# Changing a minibinder against a Rap1a domain protein

The target is a Rap1a immunity protein domain-containing protein from Alteromonadales.

Target sequence: MKKFFLLIMMVVSTSVNATSNSEVDDYCLDFGMLMGALIITKANGEPIDLSAVVQRGKMIANSYGTPNFQSWAGNFSTTIIRKIAKMPYSEVHDIYNQNQRDLVQLTASFKHVCRSQIN

Starting binder sequence: MSRERRREAAAEIARRILGHGLPPRPRARRLLRSSSDEEIGREILRAMRRDLERDPSAPEEVIEVLREYEE

In silico complex, binder last:
């Protein structure tokens, strides 16, 4: 178990059980791809428009599930996005390298963490 | 493909995801229960490739890298 997964799990502790498994999987996949893109962009030293990324995460959250799930997912994505934005570059590089500097692997890792937060 | 070209294309893909969002794709329930997480990530990238192939301003290098993910 790597620091990366422990850090994410420490951020969100509330579970939600208000939507179908297929919609949870759709949300977590889109979330994972957005986070992978965020890690790559930050690891490359490119500027992050934080408010735009937060808004993108909310748009993804509003695409799936019930209103209760969407509210939870919006908070979850905003929290994680803000955490990554404040993260030291050394930690961002650790996440990037641990996932072979690969968008698909990063997506899978973030999807897995996301899925573990939802019943 | 050179590591430099791949890295530059991955950076452009990431910028497009952050700026334009994700393309429409098949619902995950068909993909996730029968596929690895990596294959599902590839489905999103495949959808992006299809959209970019319809865009005459899209960089050919990005399309080439996206095709390689479909392996």
């Amino acid at each position: 178990m790597k620091k990366f997964f422990l850090l994410i799990m420490m951020v969100v502790s509330t579970s939600v059980n208000a939507t179908s498994n297929s919609e949870v999987d759709d949300y977590c996949l889109d979330f994972g791809m957005l986070m992978g893109a965020l890690i790559i962009t930050k690891a490359n030293g490119e500027p992050i428009d934080l408010s735009a990324v937060v808004q993108r995460g909310k748009m993804i959250a509003n695409s799936y599930g019930t209103p209760n799930f969407q509210s939870w997912a919006g908070n979850f994505s905003t929290t994680i996005i803000r955490k990554i934005a404040k993260m030291p570059y050394s930690e961002v590089h650790d996440i990037y390298n641990q996932n072979q500097r690969d968008l698909v692997q990063l997506t899978a890792s973030f999807k897995h963490v996301c899925r573990s937060q939802i019943n | 493909m050179s590591r430099e070209r791949r890295r530059e294309a991955a950076a452009e893909i990431a910028r497009r995801i952050l700026g334009h969002g994700l393309p429409p794709r098949p619902r995950a329930r068909r993909l996730l229960r029968s596929s690895s997480d990596e294959e599902i990530g590839r489905e999103i990238l495949r959808a992006m490739r299809r959209d970019l192939e319809r865009d005459p301003s899209a960089p050919e290098e990005v399309i080439e890298v996206l095709r390689e993910y479909e392996e």

All structures and binding outcomes described here are computed predictions, and none is a laboratory measurement.

Design 1. The starting binder, our first reference, takes two changes: leucine 18 to isoleucine in helix 1, and leucine 22 to arginine in the following loop. Leu18 rests against target Ala37, Leu38, Thr41 and Val53, and Leu22 against target Asp30 and Met33. This design is predicted to bind less avidly than the reference. Ile18 keeps only target Ala37 and Val53, while Arg22 grazes target Arg56 and Ser63. A charged side chain may be poor cover for target Met33, though either change could be responsible.

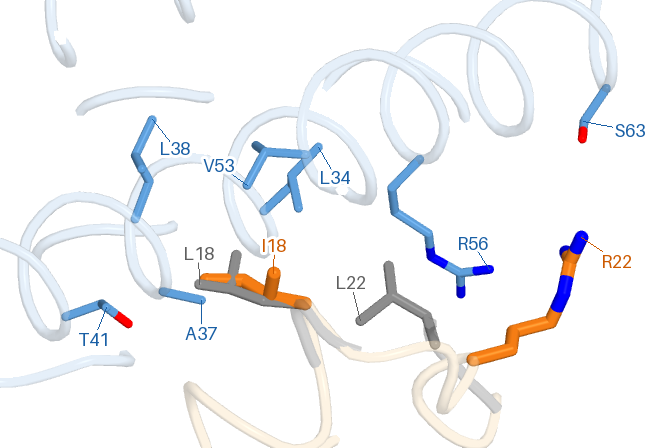
Leucine 18 to isoleucine and leucine 22 to arginine (old side chains gray, new ones orange), with target residues including Ala37, Val53 and Arg56 in blue. Throughout, dashed lines are the polar contacts of just the one model drawn; the description keeps to bonds found in a majority of the models.

Design 2. Leucine 22 goes to alanine, and aspartate 37 in helix 3 to asparagine. Leu22 covers target Asp30 and Met33, while Asp37 touches target Ala108 and forms a salt bridge with target Lys111. In the prediction, this binder falls far short of the reference. No reliable bound arrangement emerges, so lost nonpolar surface and a lost charge pair are only possible explanations.

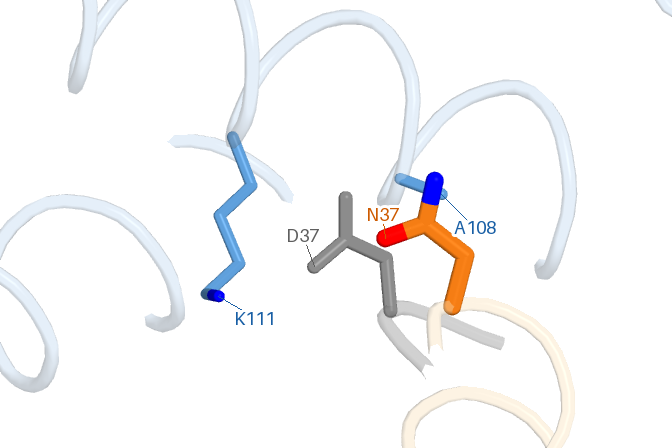
Aspartate 37 to asparagine, beside target Ala108 and Lys111.

Design 3. The changes are arginine 25 to valine and arginine 27 to tyrosine. Arg25 reaches from the loop to pair with target Asp26 and Asp30, whereas Arg27 in helix 2 only brushes target Asp26. The modelled binder appears to bind far less tightly than the reference. Its placement is uncertain, so contacts cannot tell us which change does the damage.

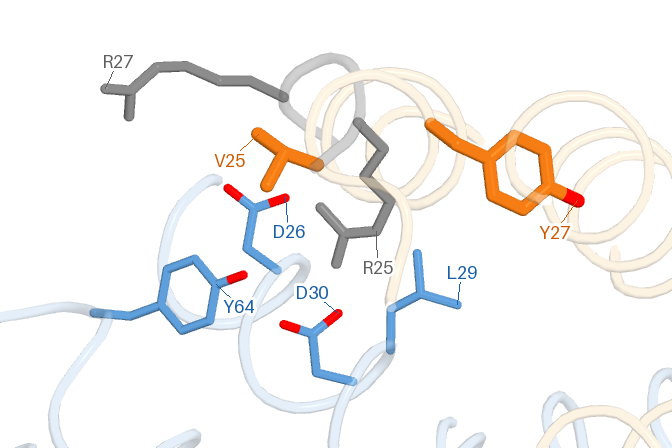
Arginine 25 to valine and arginine 27 to tyrosine, overlaid on the earlier pose near target Asp26 and Asp30.

Design 4. Here we have glycine 19 to glutamate in helix 1 and glycine 41 to valine in helix 3. Gly19 hydrogen-bonds through its backbone to target Arg56, and Gly41 scarcely reaches target Leu29, Met33 and Val104. This design is expected to bind more avidly than the reference, and both changes carry forward. Glu19 keeps the backbone bond, while Val41 settles against target Leu29, Met33, Val104 and Thr107. Valine plausibly fills a mostly nonpolar space that glycine leaves empty, although replacing either glycine could also steady its helix.

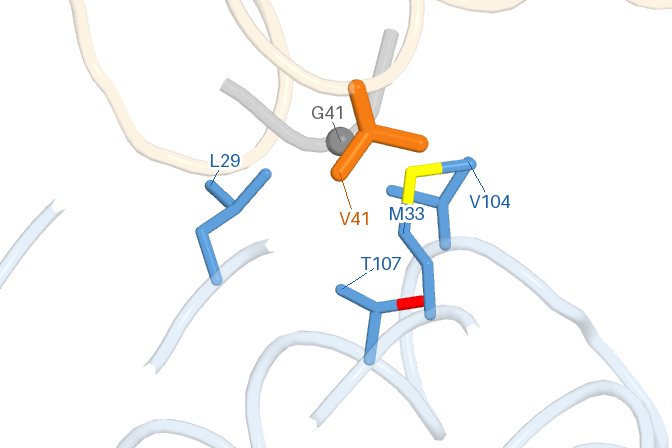
Glycine 41 to valine, among target Leu29, Met33, Val104 and Thr107.

Design 5. Helix 3 takes isoleucine 40 to leucine and isoleucine 44 to valine. Ile40 lies against target Leu29, and Ile44 against target Met33. The binder is predicted to outbind the reference and takes its place. Leu40 retains target Leu29, Val44 touches both target residues, and new packing appears elsewhere, including binder Tyr69 against target Leu103. Reshaping these nonpolar side chains may let the helix seat more comfortably.

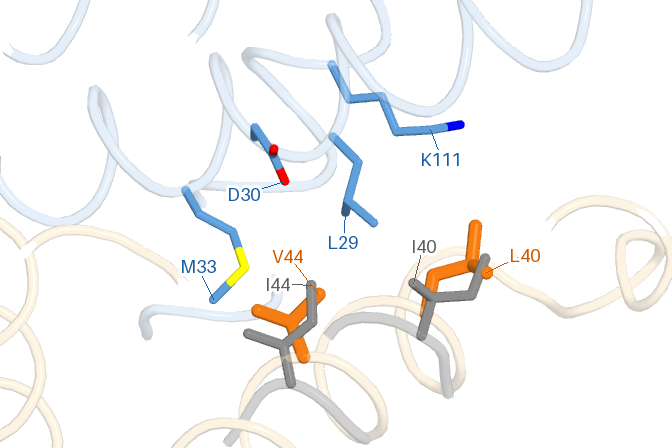
Isoleucine 40 to leucine and isoleucine 44 to valine, near target Leu29 and Met33.

Design 6. This design pairs leucine 18 to phenylalanine with arginine 27 to leucine. Leu18 occupies the patch formed by target Ala37, Leu38, Thr41 and Val53, and in this reference Arg27 has a salt bridge to target Glu23. Computed binding appears far weaker than the reference's. The model finds no convincing placement. An aromatic ring may be too bulky for the patch, but removing the arginine could also matter.

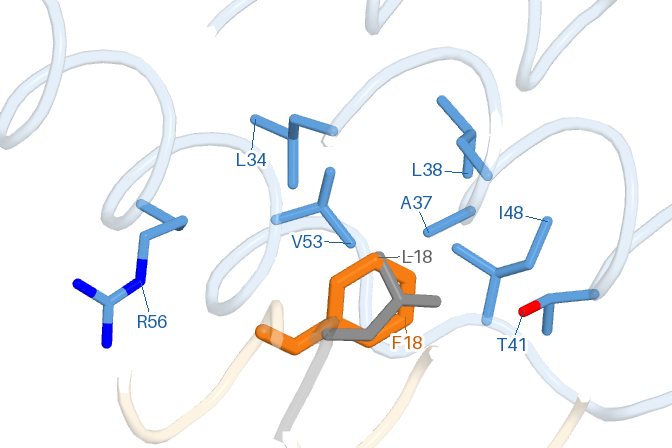
Leucine 18 to phenylalanine, with target Ala37, Leu38, Thr41 and Val53.

Design 7. Arginine 6 in helix 1 goes to tyrosine, and arginine 30 in helix 2 to leucine. Arg6 forms a salt bridge with target Asp102, and Arg30 leans on target Ser22. By prediction, this binder should bind far less avidly than the reference. Tyr6 touches and hydrogen-bonds to target Asp102, but Leu30 has no stable partner. The binder shifts, parting Val41 from target Met33 and Tyr69 from target Leu103. One or both arginines may help hold it in register.

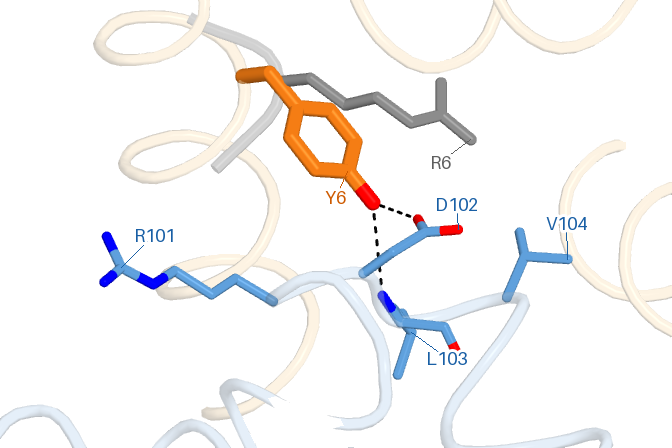
Arginine 6 to tyrosine, near target Arg101, Asp102 and Leu103.

Design 8. The changes are alanine 11 to valine in helix 1 and valine 41 to tyrosine. Ala11 lightly brushes target Ile40 and Asn44, while Val41 sits against target Met33, Val104 and Thr107. The design is predicted to underperform the reference by a wide margin. Val11 meets target Asn44 and Glu46. Tyr41 leaves target Met33 and spreads onto target Leu29, Ala108 and Lys111, and binder Arg6 loses its salt bridge. Touching more residues need not mean fitting better: the added bulk at either site may disturb the interface.

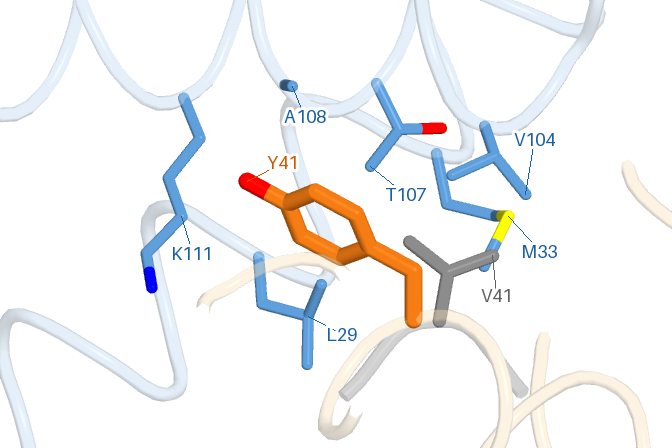
Valine 41 to tyrosine, with target Met33, Val104, Thr107 and Lys111.

Design 9. Arginine 25 to asparagine comes with arginine 30 to leucine. Besides pairing with target Asp26 and Asp30, Arg25 lies along target Asp26 and Leu29 and hydrogen-bonds to the target's Tyr64 and Asp26 backbone. Arg30 touches target Ser22. In the model, the binder appears to hold less tightly than the reference. Neither new residue makes a lasting contact. Asparagine may be too short and polar to cover this surface, though position 30 could share the blame.

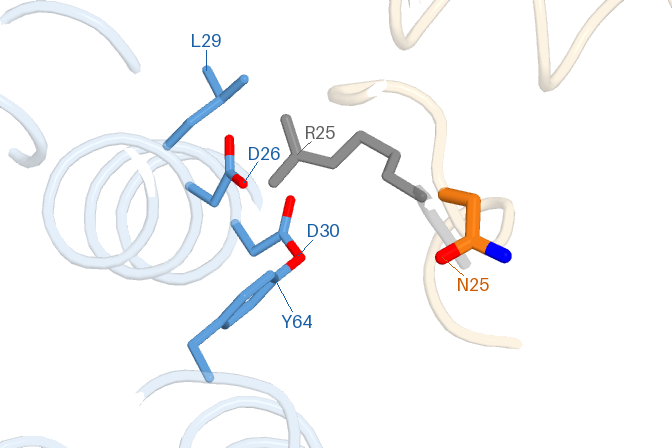
Arginine 25 to asparagine, near target Asp26, Leu29, Asp30 and Tyr64.

Design 10. Here the changes are leucine 22 to methionine and leucine 40 to methionine. Leu22 contacts target Asp30 and Met33, and Leu40 contacts target Leu29. This binder is expected to bind less avidly than the reference. Met22 keeps the same partners, while Met40 trades target Leu29 for target Lys111. Losing that nonpolar pairing, or having to order two more flexible side chains, could explain the decline.

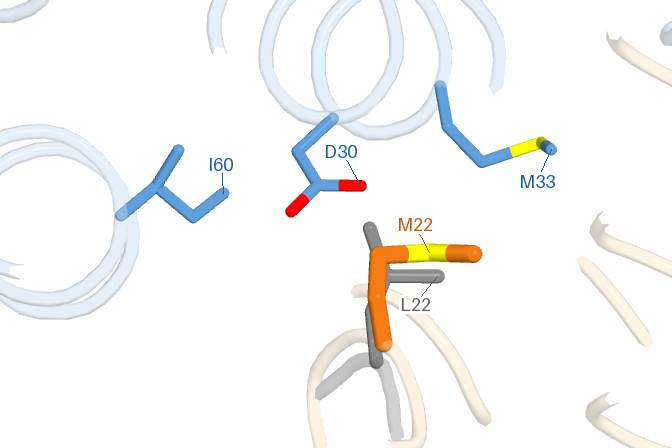
Leucine 22 to methionine, beside target Asp30, Met33 and Ile60.

Design 11. Leucine 18 goes to alanine, and glutamate 38 in helix 3 to proline. Leu18 fills the patch around target Ala37 and Val53, and Glu38 rests on target Val104. The design is predicted to trail far behind the reference. There is no dependable complex to inspect. Alanine may leave too little nonpolar surface, and proline, which lacks a backbone amide hydrogen, may perturb the helix.

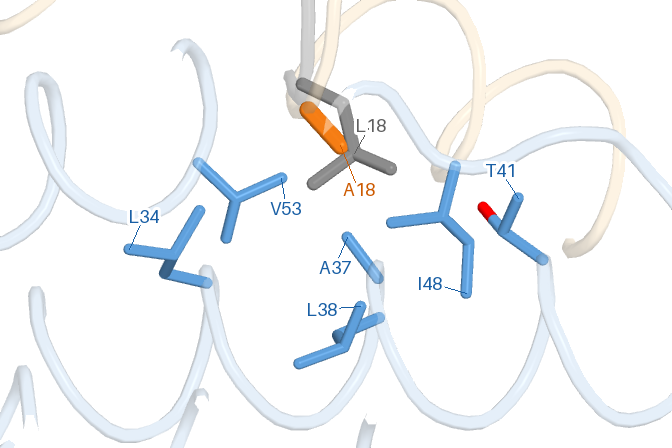
Leucine 18 to alanine, with target Ala37, Leu38, Thr41 and Val53.

Design 12. Leucine 18 to phenylalanine is now paired with arginine 30 to leucine. The old residues touch the target's Ala37 patch and Ser22, respectively. The modelled binder appears to bind much less tightly than the reference, and its position is again unresolved. Two large losses with different companion changes cast suspicion on Phe18, although neither tests it alone.

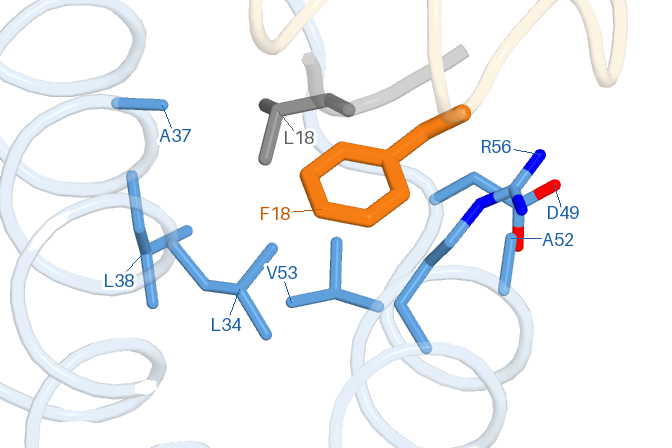
Leucine 18 to phenylalanine, overlaid on the earlier pose near target Leu34, Ala37, Leu38 and Val53.

Design 13. The changes are glutamate 12 to isoleucine in helix 1 and arginine 29 to leucine in helix 2. Neither old residue has a consistent partner on the target. This design is predicted to bind more avidly than the reference, and both changes carry forward. Binder Ile12 and Leu29 also lack stable target contacts, so direct interactions do not explain the gain. An effect on the binder's own fold is possible.

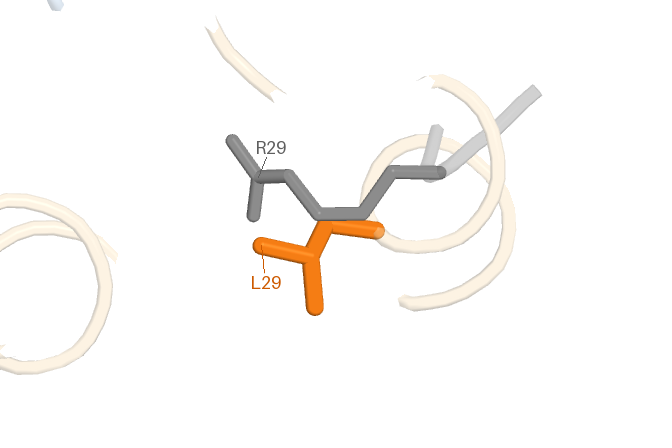
Arginine 29 to leucine, with no target residue near enough to show.

Design 14. Leucine 18 goes to valine, and the terminal glutamate 71 to alanine. Leu18 touches target Ala37, Leu38, Thr41 and Val53, while Glu71 has no regular target partner. The binder is predicted to roughly match the reference, which stays in place. Val18 reaches only target Ala37, binder Leu22 leaves target Met33, and binder Tyr69 loses its hydrogen bonds to the target. These losses seem to cost little, suggesting that a compact branched side chain can suffice at position 18.

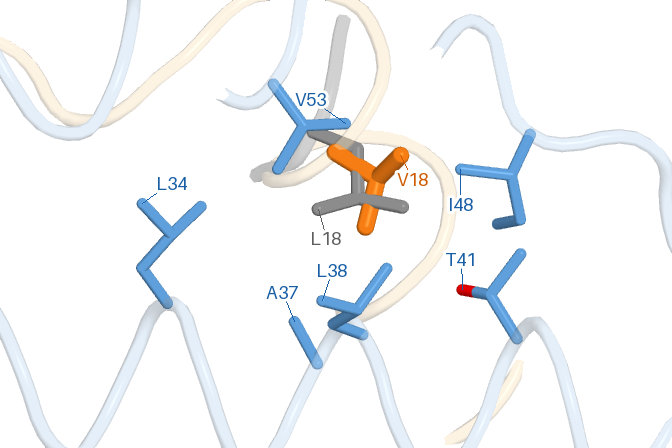
Leucine 18 to valine, with target Ala37, Leu38, Thr41 and Val53.

Design 15. Leucine 18 to valine now accompanies leucine 31 to lysine. Leu18 sits in its usual patch around target Ala37, and Leu31 in helix 2 makes no sustained target contact. In the prediction, the binder appears to bind about as tightly as the reference, and neither change is kept. Val18 again touches only target Ala37, the same contacts disappear elsewhere, and Lys31 finds no steady partner. The repeat strengthens the inference that valine is tolerated.

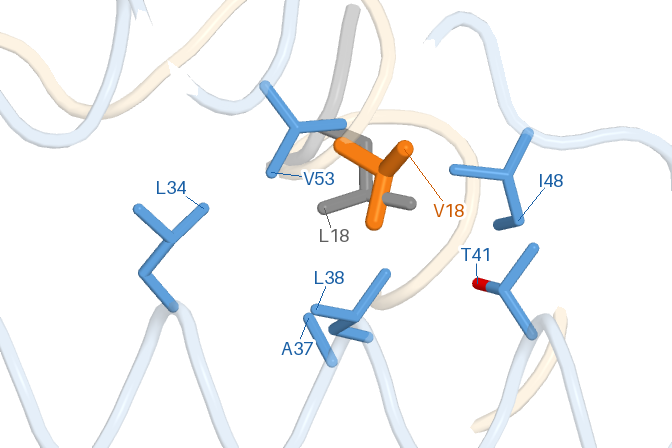
Leucine 18 to valine, among target Leu34, Ala37, Ile48 and Val53.

Design 16. Neighbouring positions change together: leucine 18 to tyrosine and glutamate 19 to tyrosine. Leu18 covers the target's Ala37 patch, and the Glu19 backbone bonds to target Arg56. This binder is expected to bind far less avidly than the reference. It shifts, placing Tyr18 against target Met33 and Arg56, and Tyr19 against target Thr41. Binder Ile17 also loses target Leu34. As with phenylalanine, a ring at position 18 may not fit, though Tyr19 could contribute.

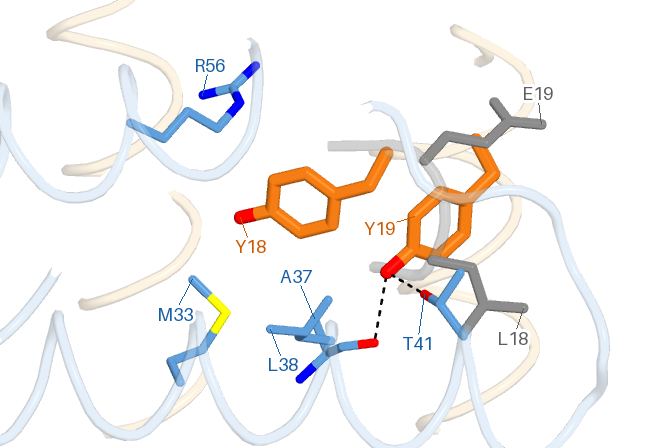
Leucine 18 to tyrosine and glutamate 19 to tyrosine, with the old binder overlaid on the new pose near target Met33, Thr41 and Arg56.

Design 17. The changes are leucine 18 to alanine and arginine 25 to tyrosine. Leu18 contacts the target's Ala37 patch, while Arg25 engages target Asp26, Leu29 and Asp30. The design is predicted to underperform the reference severely. It docks differently, with Ala18 lacking a stable contact and Tyr25 lying on target Met33. Altering both sites probably removes too much of what positions the binder.

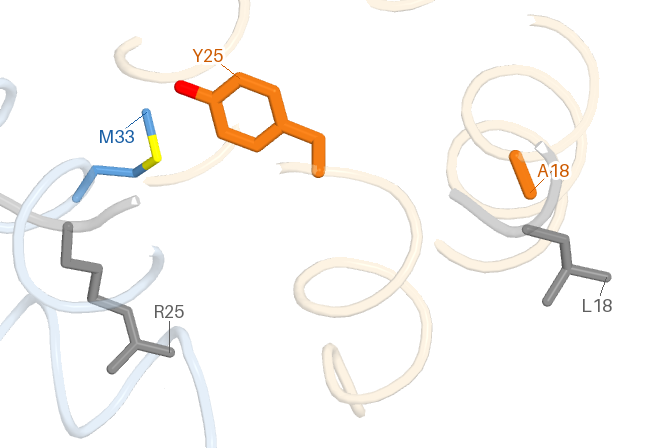
Leucine 18 to alanine and arginine 25 to tyrosine, with the old binder overlaid on the new pose beside target Met33.

Design 18. Arginine 25 goes to leucine, and tyrosine 69 in helix 4 to phenylalanine. Arg25 pairs with target Asp26 and Asp30, while Tyr69 rests on target Leu103 and hydrogen-bonds to its backbone and to target Asp102. The modelled binder appears to bind about as tightly as the reference, which is retained. Leu25 lies against target Asp26, Asp30 and Tyr64, and Phe69 against target Leu103 and Val104. Packing may therefore stand in for these polar bonds, although one change could be offsetting the other.

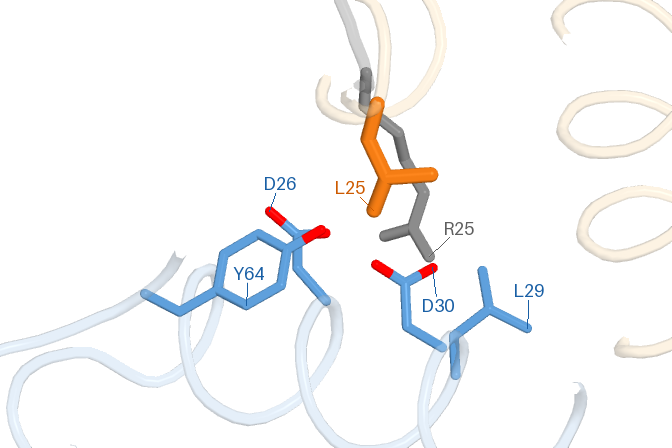
Arginine 25 to leucine, near target Asp26, Leu29, Asp30 and Tyr64.

The best design overall is design 13, predicted to bind far better than the starting binder, with a confidently modelled interface. It carries glutamate 12 to isoleucine, glycine 19 to glutamate, arginine 29 to leucine, isoleucine 40 to leucine, glycine 41 to valine and isoleucine 44 to valine.

Final binder sequence: MSRERRREAAAIIARRILEHGLPPRPRALRLLRSSSDEELVREVLRAMRRDLERDPSAPEEVIEVLREYEE

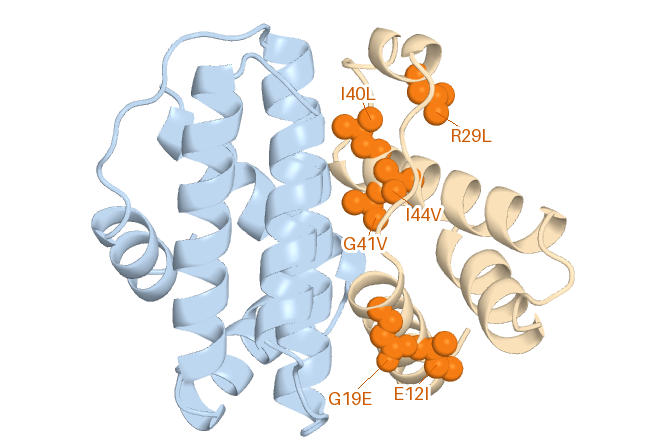
The whole final complex, with the target pale blue, the binder pale orange and side chains that differ from the start as orange spheres.

For this target, the predictions favor moderately sized aliphatic side chains at the heart of the interface. In helix 3, binder Leu40, Val41, Val44 and Leu45 together cover target Leu29, Met33, Val104 and Thr107. In helix 1, binder Ala14, Ile17 and Leu18 surround target Ala37, with valine tolerated at 18. Binder Leu22 is best kept over target Asp30 and Met33, since every design that replaces it fares worse.

Around this core, the favored design pairs binder Arg6 with target Asp102, binder Arg15 with target Glu46, and binder Asp37 with target Lys111. Binder Arg25, Arg30 and Arg33 gather at target Asp26. Position 25 seems to need reach and packing more than charge, as leucine serves there alongside phenylalanine at 69. Binder Ile12 and Leu29 are favored as a pair despite lacking steady target contacts.

The predictions argue against alanine or aromatic rings at binder position 18, tyrosine at 41, methionine at 40, and valine, asparagine or tyrosine at 25. Designs that give up binder Arg6, Arg27 or Arg30 also lose ground. Because every change comes with a companion, each of these single-position preferences remains an inference.